Student: The target is a bacterial STAS domain-containing protein.

Target sequence: MQQGEAGRLQVVGDLSFQTVPQVWADSEAVFQKVPQLEIDLRDVSRSDSAGLALLVEWMRQARRAGKVIRFYNIPRQMLAIARVSSLDQILPLARD

Starting nanobody sequence: AVQLQASGGGFVQPGGSLRLSCAASGFTFSSNGMGWFRQAPGKEREFVSYINSNDGTTYYADSVKGRFTISRDNSKNTVYLQMNSLRAEDTATYYCAKSLGNPLLFLLDDDAYWGQGTQVTVSS

Predicted starting complex, target first:
């Protein structure tokens, strides 16, 4: 499974109510072209509950499509938000 | 084919300045956001800065905020990185990159992003 063609998608900047709808819309084409998704969150500088909702929606989309998704390097702020909502137990989070 | 060629690197003392340039071809430059990434030996590539195609909105990694300035010249298909107050930890190969249709998303598996960097070395 880890051999191969997984797309490495770097997310940068402000992942929040102002940005998430467009990021979601734009990400659809990328998801169709790769069998596995590795989402690197290291450089997300600010986020909120919309950012976490995006991660959940990406997970649900991947599951419906039979694809594996993993989230890498989640910033401390995002992890804190996820923990308040118990999403840290549901999301496929990986570190480093 | 997309081609991105970074240049302008060199050797500089701590506190010094350099200006990097990235010449782009093979795509409509004015319609694409552009970014800078860097990679030090033995480390993962990391994000440095981004500039939007539409409104010139910029983003910076926390480690470079206030010291680096990204800019672009659409008439020359070129993006720039002005690096001031350089530190030893800024030593790396610097790469420019084209965004993937959204300013917050980059795919880092294209050879155009990987093999054409410019070395910046900051040493006392």
């Amino acid at each position: 499974m880890q051999q191969g063609e997984a797309g490495r998608l770097q997310v940068v900047g402000d992942l929040s109510f102002q940005t998430v709808p467009q990021v979601w819309a734009d990400s659809e084409a990328v998801f169709q072209k790769v069998p596995q998704l590795e989402i690197d969150l290291r450089d997300v500088s600010r986020s909120d509950s919309a950012g976490l909702a995006l991660l959940v929606e990406w997970m649900r989309q991947a599951r419906r499509a039979g694809k594996v998704i993993r989230f890498y390097n989640i910033p401390r702020q995002m992890l804190a938000i996820a923990r308040v909502s118990s999403l840290d137990q549901i999301l496929p989070l990986a570190r480093d | 084919a997309v081609q991105l060629q970074a240049s302008g690197g060199g050797f500089v003392q701590p506190g010094g300045s350099l200006r990097l340039s990235c010449a782009a071809s093979g795509f409509t430059f004015s319609s694409n956001g552009m970014g800078w990434f860097r990679q030090a030996p033995g480390k993962e590539r990391e994000f440095v800065s981004y500039i939007n195609s539409n409104d010139g909105t910029t983003y910076y990694a926390d480690s470079v905020k206030g010291r680096f300035t990204i800019s672009r010249d659409n008439s020359k298909n070129t993006v720039y990185l002005q690096m001031n107050s350089l530190r030893a930890e800024d030593t790396a190969t610097y790469y420019c990159a084209k965004s993937l249709g959204n300013p917050l998303l980059f795919l880092l598996d294209d050879d155009a992003y990987w093999g054409q960097g410019t070395q910046v070395t900051v040493s006392s």

Every structure and every effect on binding here is a model's prediction, with no assay behind it.

Numbering each chain sequentially, the first candidate is N102S in the binder's CDR3. N102 lies against target V23 and D26 and hydrogen-bonds to D26. How does serine compare?

Tutor: Predicted affinity is about the same, so the starting design remains the incumbent. Serine only grazes target Q22 and D26, which suggests that the asparagine's hydrogen bond contributes little.

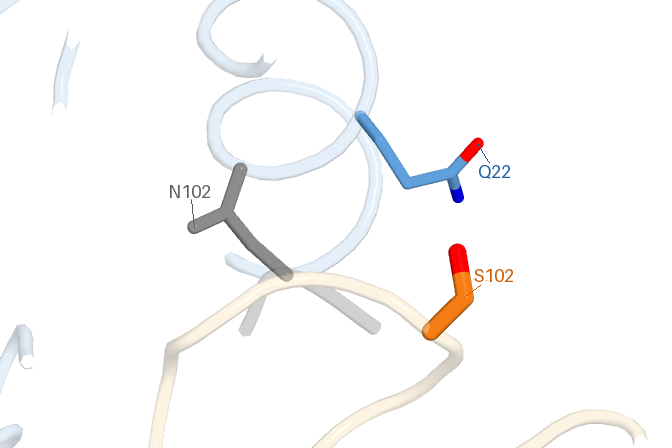
N102S near target Q22, with the old binder laid onto the new pose, the old side chain in gray, the new one in orange and target residues in blue. Each close-up shows one of several predicted models, with close polar atoms joined by dashes; some don't hold up in repeat predictions, and the text doesn't count them.

Student: What about L105F? This CDR3 leucine rests against target L9, V11 and V23.

Tutor: The score hardly moves, and leucine stays. Phenylalanine keeps close contact only with target V11, so the larger ring seems to offer this hydrophobic patch no advantage.

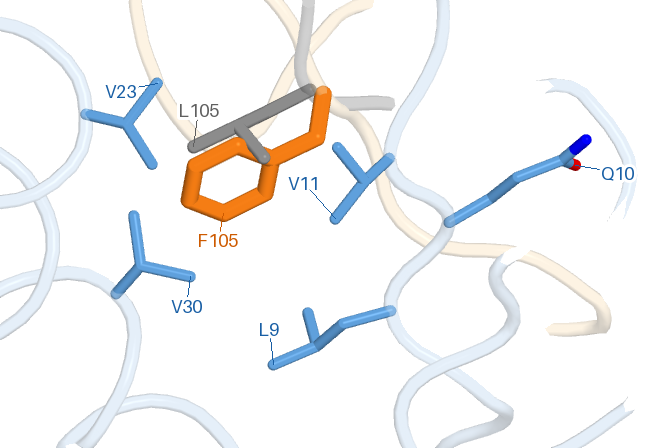
L105F with target L9, Q10, V11, V23 and V30.

Student: P103, also in CDR3, only brushes target V12. What does P103G do?

Tutor: The modelled interaction gets much stronger, and this candidate becomes the incumbent. The glycine backbone hydrogen-bonds to target D26, while binder Y59 gains contact with target D14 and binder L108 with target L9. Proline has no backbone NH and restricts the chain, so glycine probably supplies both a donor and the freedom to position it.

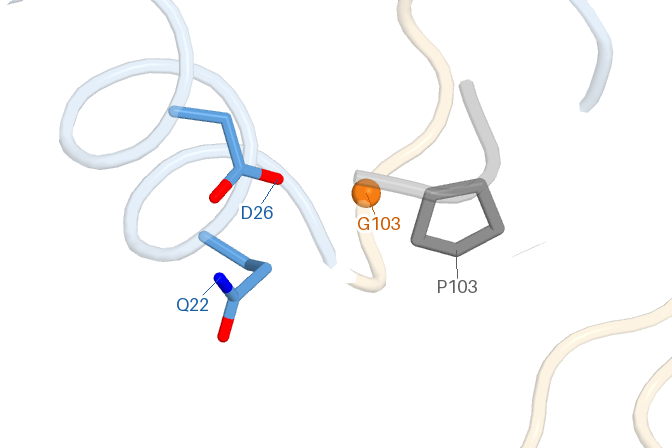
P103G with target Q22 and D26.

Student: G103 now has that backbone bond to target D26. What happens with G103A?

Tutor: Predicted affinity decreases, so glycine is kept. Alanine preserves the bond and touches target Q22, V23 and D26, and binder L104 reaches target D14. The added contacts don't explain the decline; perhaps the loop needs a conformation that glycine adopts more easily.

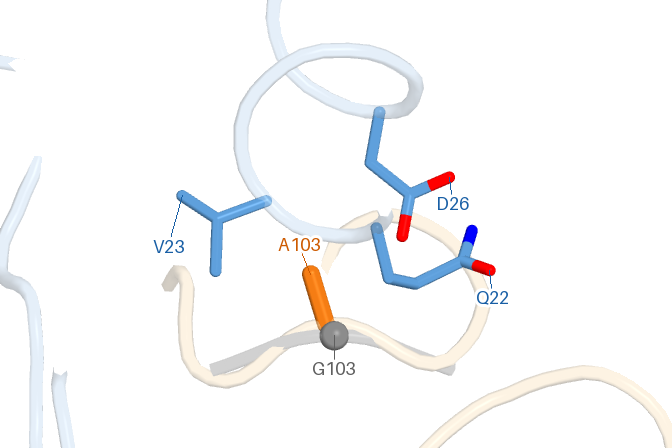
G103A with target Q22, V23 and D26.

Student: And G103T, replacing the same D26-bonded glycine with a branched residue?

Tutor: It is far inferior to the incumbent by the score. Threonine meets target Q22 and D26, but the backbone bond disappears, as does binder L105's contact with D26. Branching so near the backbone may distort the loop.

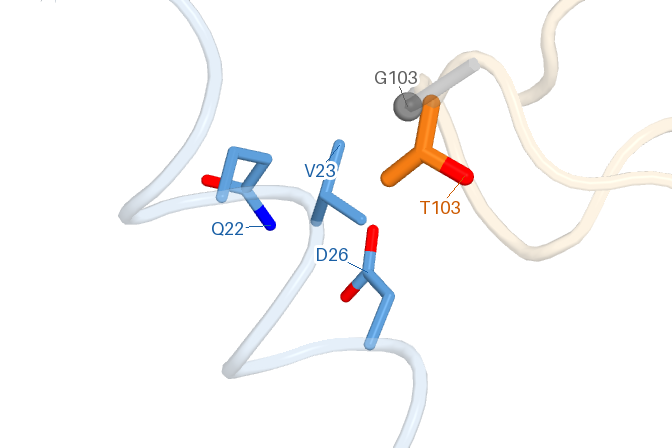
G103T with target Q22, V23 and D26.

Student: In CDR3, L104 makes a backbone-to-backbone hydrogen bond with target V12 and touches V12, T19 and V23. How does L104R fare?

Tutor: It is expected to leave affinity about unchanged, and the incumbent stands. Arginine keeps the backbone bond and the contacts with target T19 and V23, its aliphatic stem plausibly standing in for leucine. Binder Y59 shifts from target D14 to S45, and binder L108 leaves target L9.

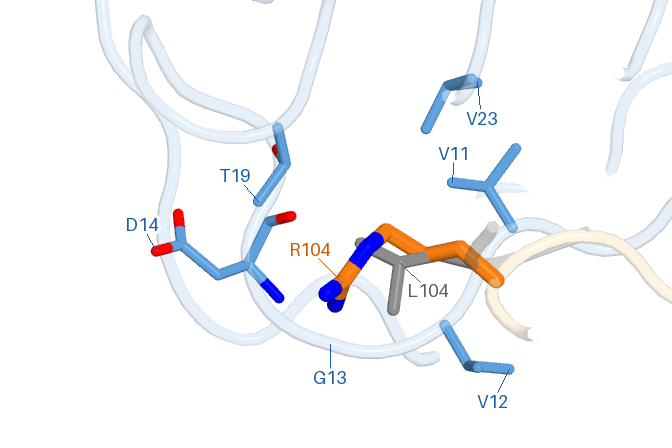
L104R with target V11, V12, G13, D14, T19 and V23.

Student: Back at the glycine whose backbone bonds to target D26, what does G103H give?

Tutor: A much weaker modelled interaction, so glycine stays. Histidine retains the bond and leans on target Q22, so the bond alone is evidently insufficient. With alanine, threonine and histidine all behind glycine, the likely preference is for no side chain at all.

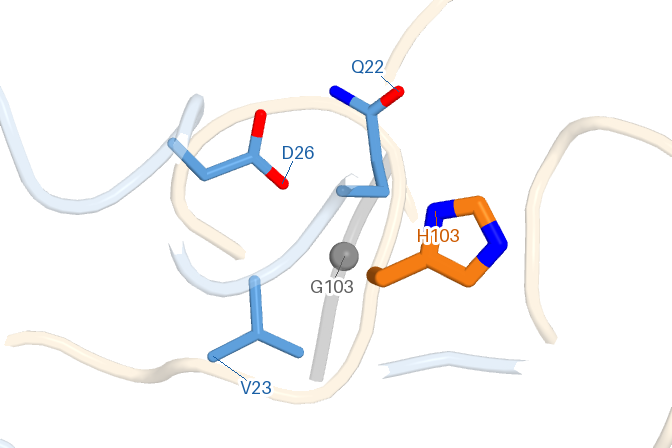
G103H with target Q22, V23 and D26.

Student: Further along CDR3, D109 sits against target R8. What is the effect of D109G?

Tutor: It is expected to reduce affinity and is set aside. Glycine only skims target G4 and R8, and binder L108 loses target L9, although binder Y59 gains a hydrogen bond to the backbone of target D14. Removing the side chain probably costs both contact and charge attraction to R8.

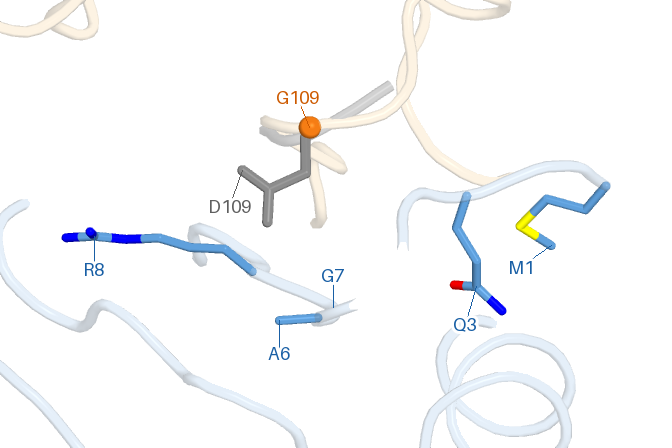
D109G with target M1, Q3, A6, G7 and R8.

Student: Suppose that aspartate beside target R8 becomes methionine, in D109M?

Tutor: That candidate is inferior by the score, leaving the incumbent in place. Methionine still lies against R8, which suggests that this site wants a polar group as well as contact.

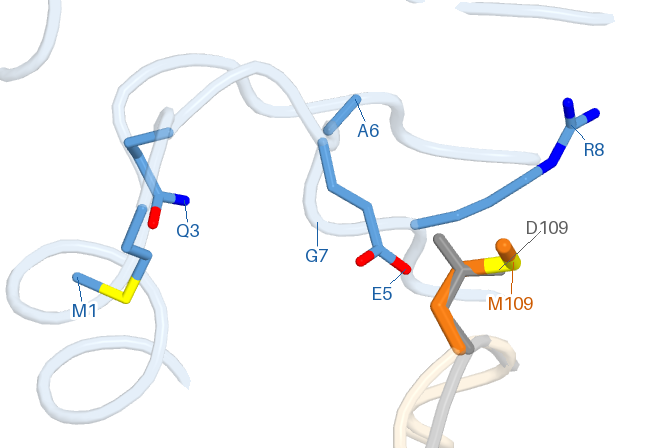
D109M with target M1, Q3, E5, A6, G7 and R8.

Student: In the incumbent, binder N102 makes only glancing contact with target Q22 and D26. How does N102Q compare?

Tutor: The two are about level by the score, so asparagine remains. Glutamine settles against target Q22, while a salt bridge between binder framework residue E44 and target R42 is lost. These changes may offset each other, or both may matter little.

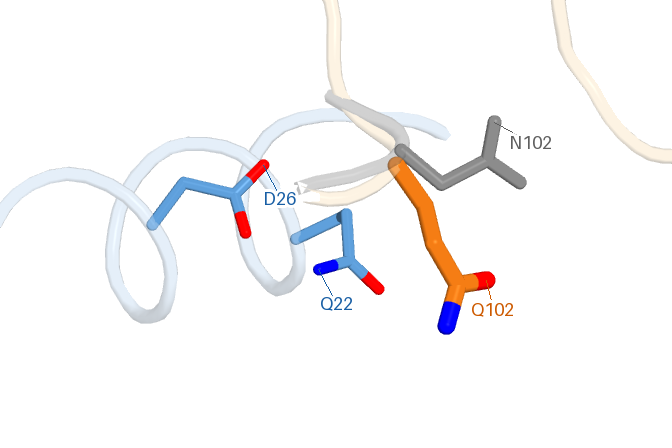
N102Q with target Q22 and D26.

Student: L104Y replaces the leucine that bonds to the backbone of target V12 and touches V12, T19 and V23. What follows?

Tutor: Predicted affinity decreases, and the substitution is dropped. Tyrosine keeps the backbone bond and still meets target T19 and V23. Binder E44 loses its bridge to target R42, and binder L108 loses target L9. Each loss also occurs in a candidate that ties, so the cause is uncertain, though the rigid ring may fit poorly.

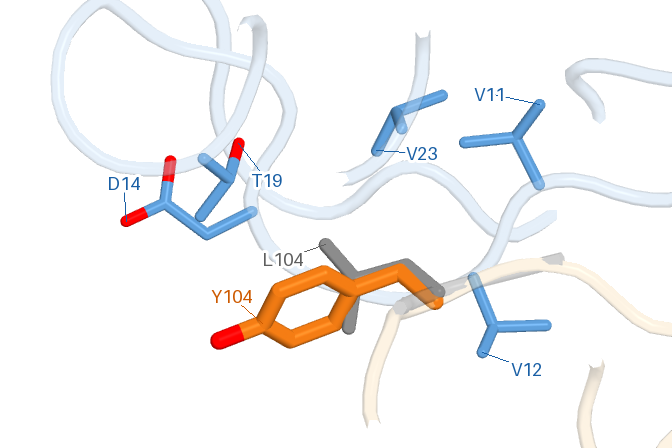
L104Y with target V11, V12, D14, T19 and V23.

Student: Over in CDR2, Y59 lies against target G13 and D14. What about Y59L?

Tutor: The modelled interaction gets weaker, so tyrosine stays. Leucine scarcely reaches target G13, and binder Y50 loses target V12, although binder L105 gains target L9. The longer, flat tyrosine probably covers this target loop better.

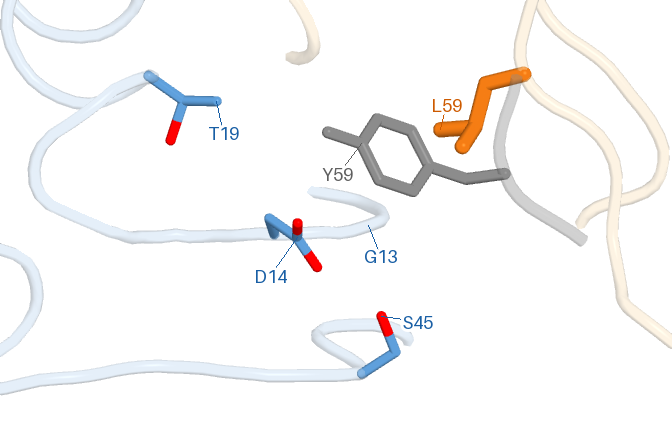
Y59L with target G13, D14, T19 and S45.

Student: Another CDR2 tyrosine, Y50, touches target V12. How does Y50H do?

Tutor: Predicted affinity is essentially unchanged, and the incumbent holds. Histidine also touches V12, so a smaller ring seems adequate. Binder L104 loses its packing against V12 and binder L108 its contact with target L9, without evident cost.

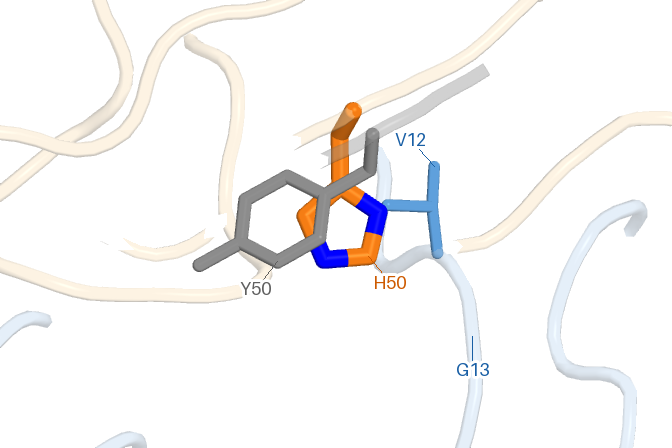
Y50H with target V12 and G13.

Student: D109N turns the aspartate resting against target R8 into an amide. What is the result?

Tutor: It is far superior by the score, and the incumbent now carries P103G/D109N. Asparagine contacts target M1 and R8 and hydrogen-bonds to the backbone of A6 and R8. Binder L107 gains target V30, while binder L108 loses target L9. Unlike aspartate, glycine or methionine, asparagine has a side chain that can donate hydrogen bonds to backbone carbonyls, which likely outweighs the lost charge.

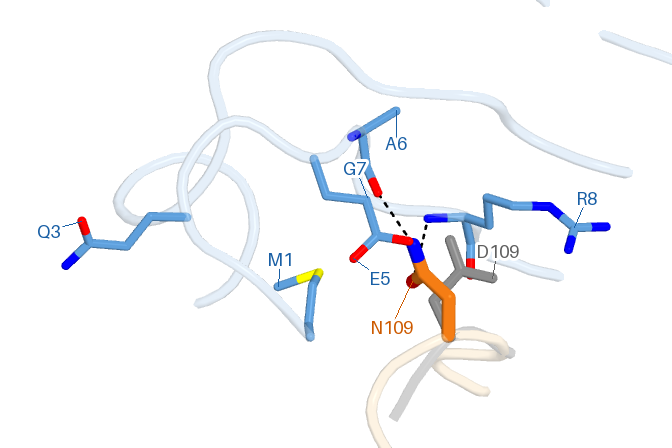
D109N with target M1, Q3, E5, A6, G7 and R8.

Student: F106 in CDR3 pairs its backbone with that of target Q10 and rests on V12. What does F106L do?

Tutor: Predicted affinity decreases sharply, so phenylalanine is retained. Leucine keeps both interactions, and binder N102 even gains contact with target Q22, so the contacts don't account for the drop. The broad aromatic ring may cover the surface or brace the loop in a way leucine cannot.

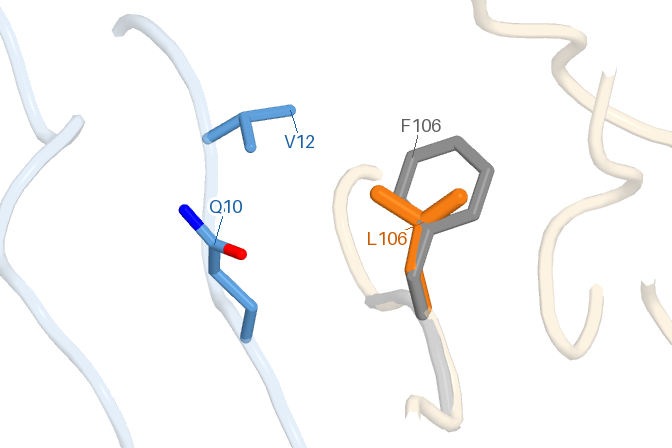
F106L with target Q10 and V12.

Student: And F106D, at that same position beside target Q10 and V12?

Tutor: It is far inferior by the score and is not kept. The binder cannot be placed reliably on the target, so no new contacts can be described. Putting a small charged group next to hydrophobic V12 is plausibly costly.

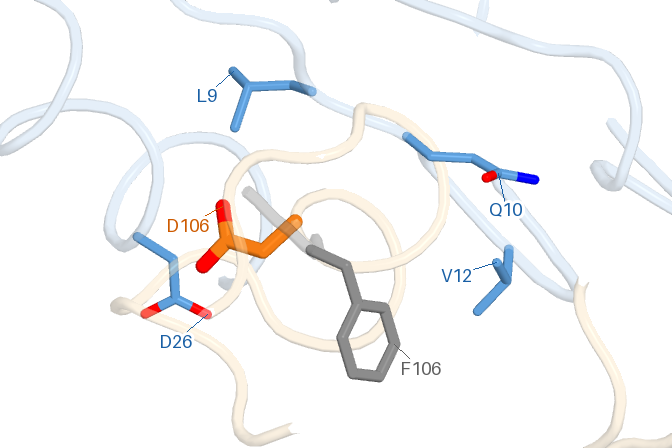
F106D laid onto the earlier design's pose, with target L9, Q10, V12 and D26.

Student: D110 in CDR3 touches target M1. How does D110T compare?

Tutor: The modelled interaction weakens, and aspartate stays. Threonine makes no consistent contact with the target, so the binder may lose some hold on the start of the target chain.

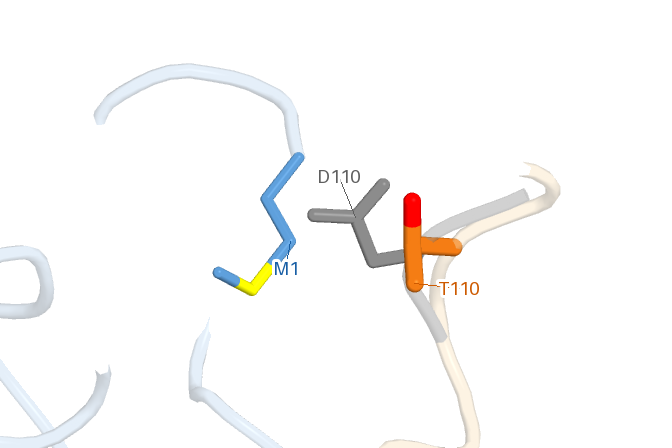
D110T with target M1.

Student: What about L104N? The leucine still has its backbone bond to target V12 and its contacts with V12, T19 and V23.

Tutor: It is expected to enhance affinity, and the substitution joins the incumbent. Asparagine keeps the backbone pairing and trades the hydrophobic contacts for hydrogen bonds to the backbone of target V12 and D14. Binder Y59 gains target V12, and binder N102 gains contact with target Q22 and a backbone bond to D26. A short amide seems to reach backbone groups that leucine, arginine and tyrosine leave unused.

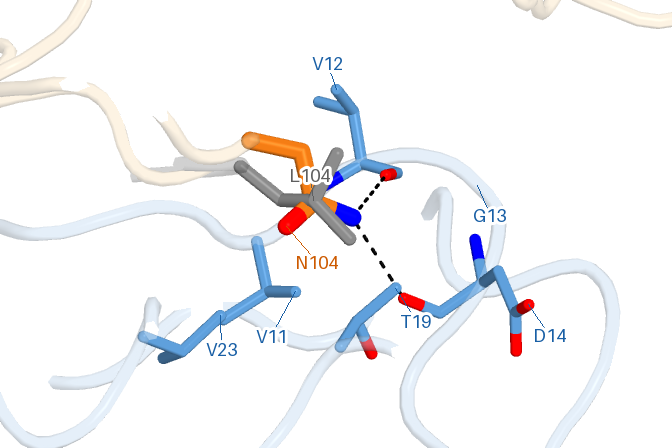
L104N with target V11, V12, G13, D14, T19 and V23.

Student: D110L puts leucine in place of the aspartate that touches target M1. What happens?

Tutor: Predicted affinity decreases, so the incumbent is unchanged. Leucine contacts target G7, while binder L107 loses G7 and binder N109 loses target M1. It may displace its neighbours, and since threonine also falls short, aspartate's charge or shape probably matters here.

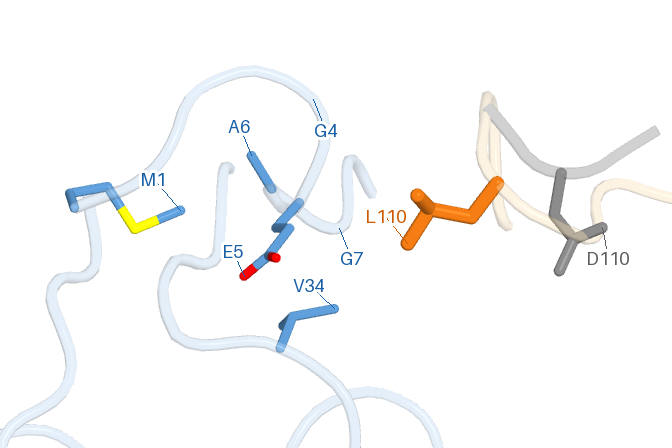
D110L with target M1, G4, E5, A6, G7 and V34.

Student: Where does that leave the design?

Tutor: The best overall carries P103G/L104N/D109N. It is far superior to the start by the score, and its interface is predicted with confidence.

Its sequence is: AVQLQASGGGFVQPGGSLRLSCAASGFTFSSNGMGWFRQAPGKEREFVSYINSNDGTTYYADSVKGRFTISRDNSKNTVYLQMNSLRAEDTATYYCAKSLGNGNLFLLNDDAYWGQGTQVTVSS

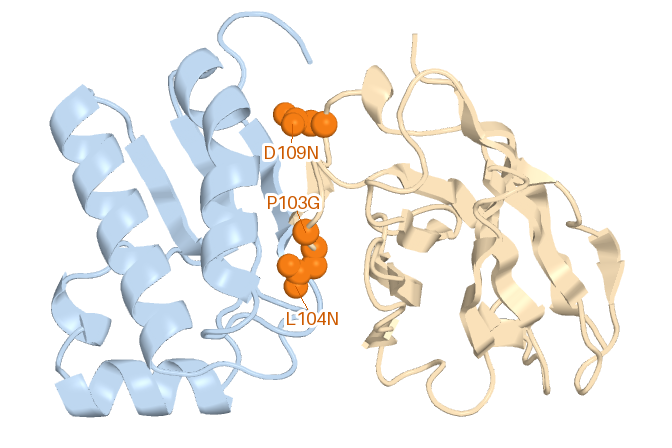
The whole final complex, with the target in pale blue, the binder in pale orange and the P103G/L104N/D109N substitutions as orange spheres.

Student: What does this target want from a binder?

Tutor: The predictions favor a CDR3 that runs alongside the target's strand, with binder positions 104, 106 and 108 pairing backbone to backbone with target V12, Q10 and R8. Hydrophobic side chains flank that pairing: binder L105 sits between target L9 and V11 and the helix around V23, while binder L100 and L107 meet target V30. Binder F47, Y50, Y59 and F106 gather around target V12. Of these, 106 strongly prefers its aromatic ring, 59 prefers tyrosine to leucine, and 50 tolerates histidine.

They also favor glycine at binder position 103, bonding through its backbone to target D26, asparagines at 104 and 109 to hydrogen-bond with the target's backbone, and aspartate at 110. Binder position 102 accepts serine or glutamine, and 105 accepts phenylalanine, without gain.

The choices to avoid, by these predictions, are proline, alanine, threonine or histidine at 103, tyrosine at 104, leucine or aspartate at 106, glycine or methionine at 109, and threonine or leucine at 110. Extra contact alone is a poor guide here, since predicted affinity increases with the substitutions that appear to free the loop or give the target's backbone a hydrogen-bond partner.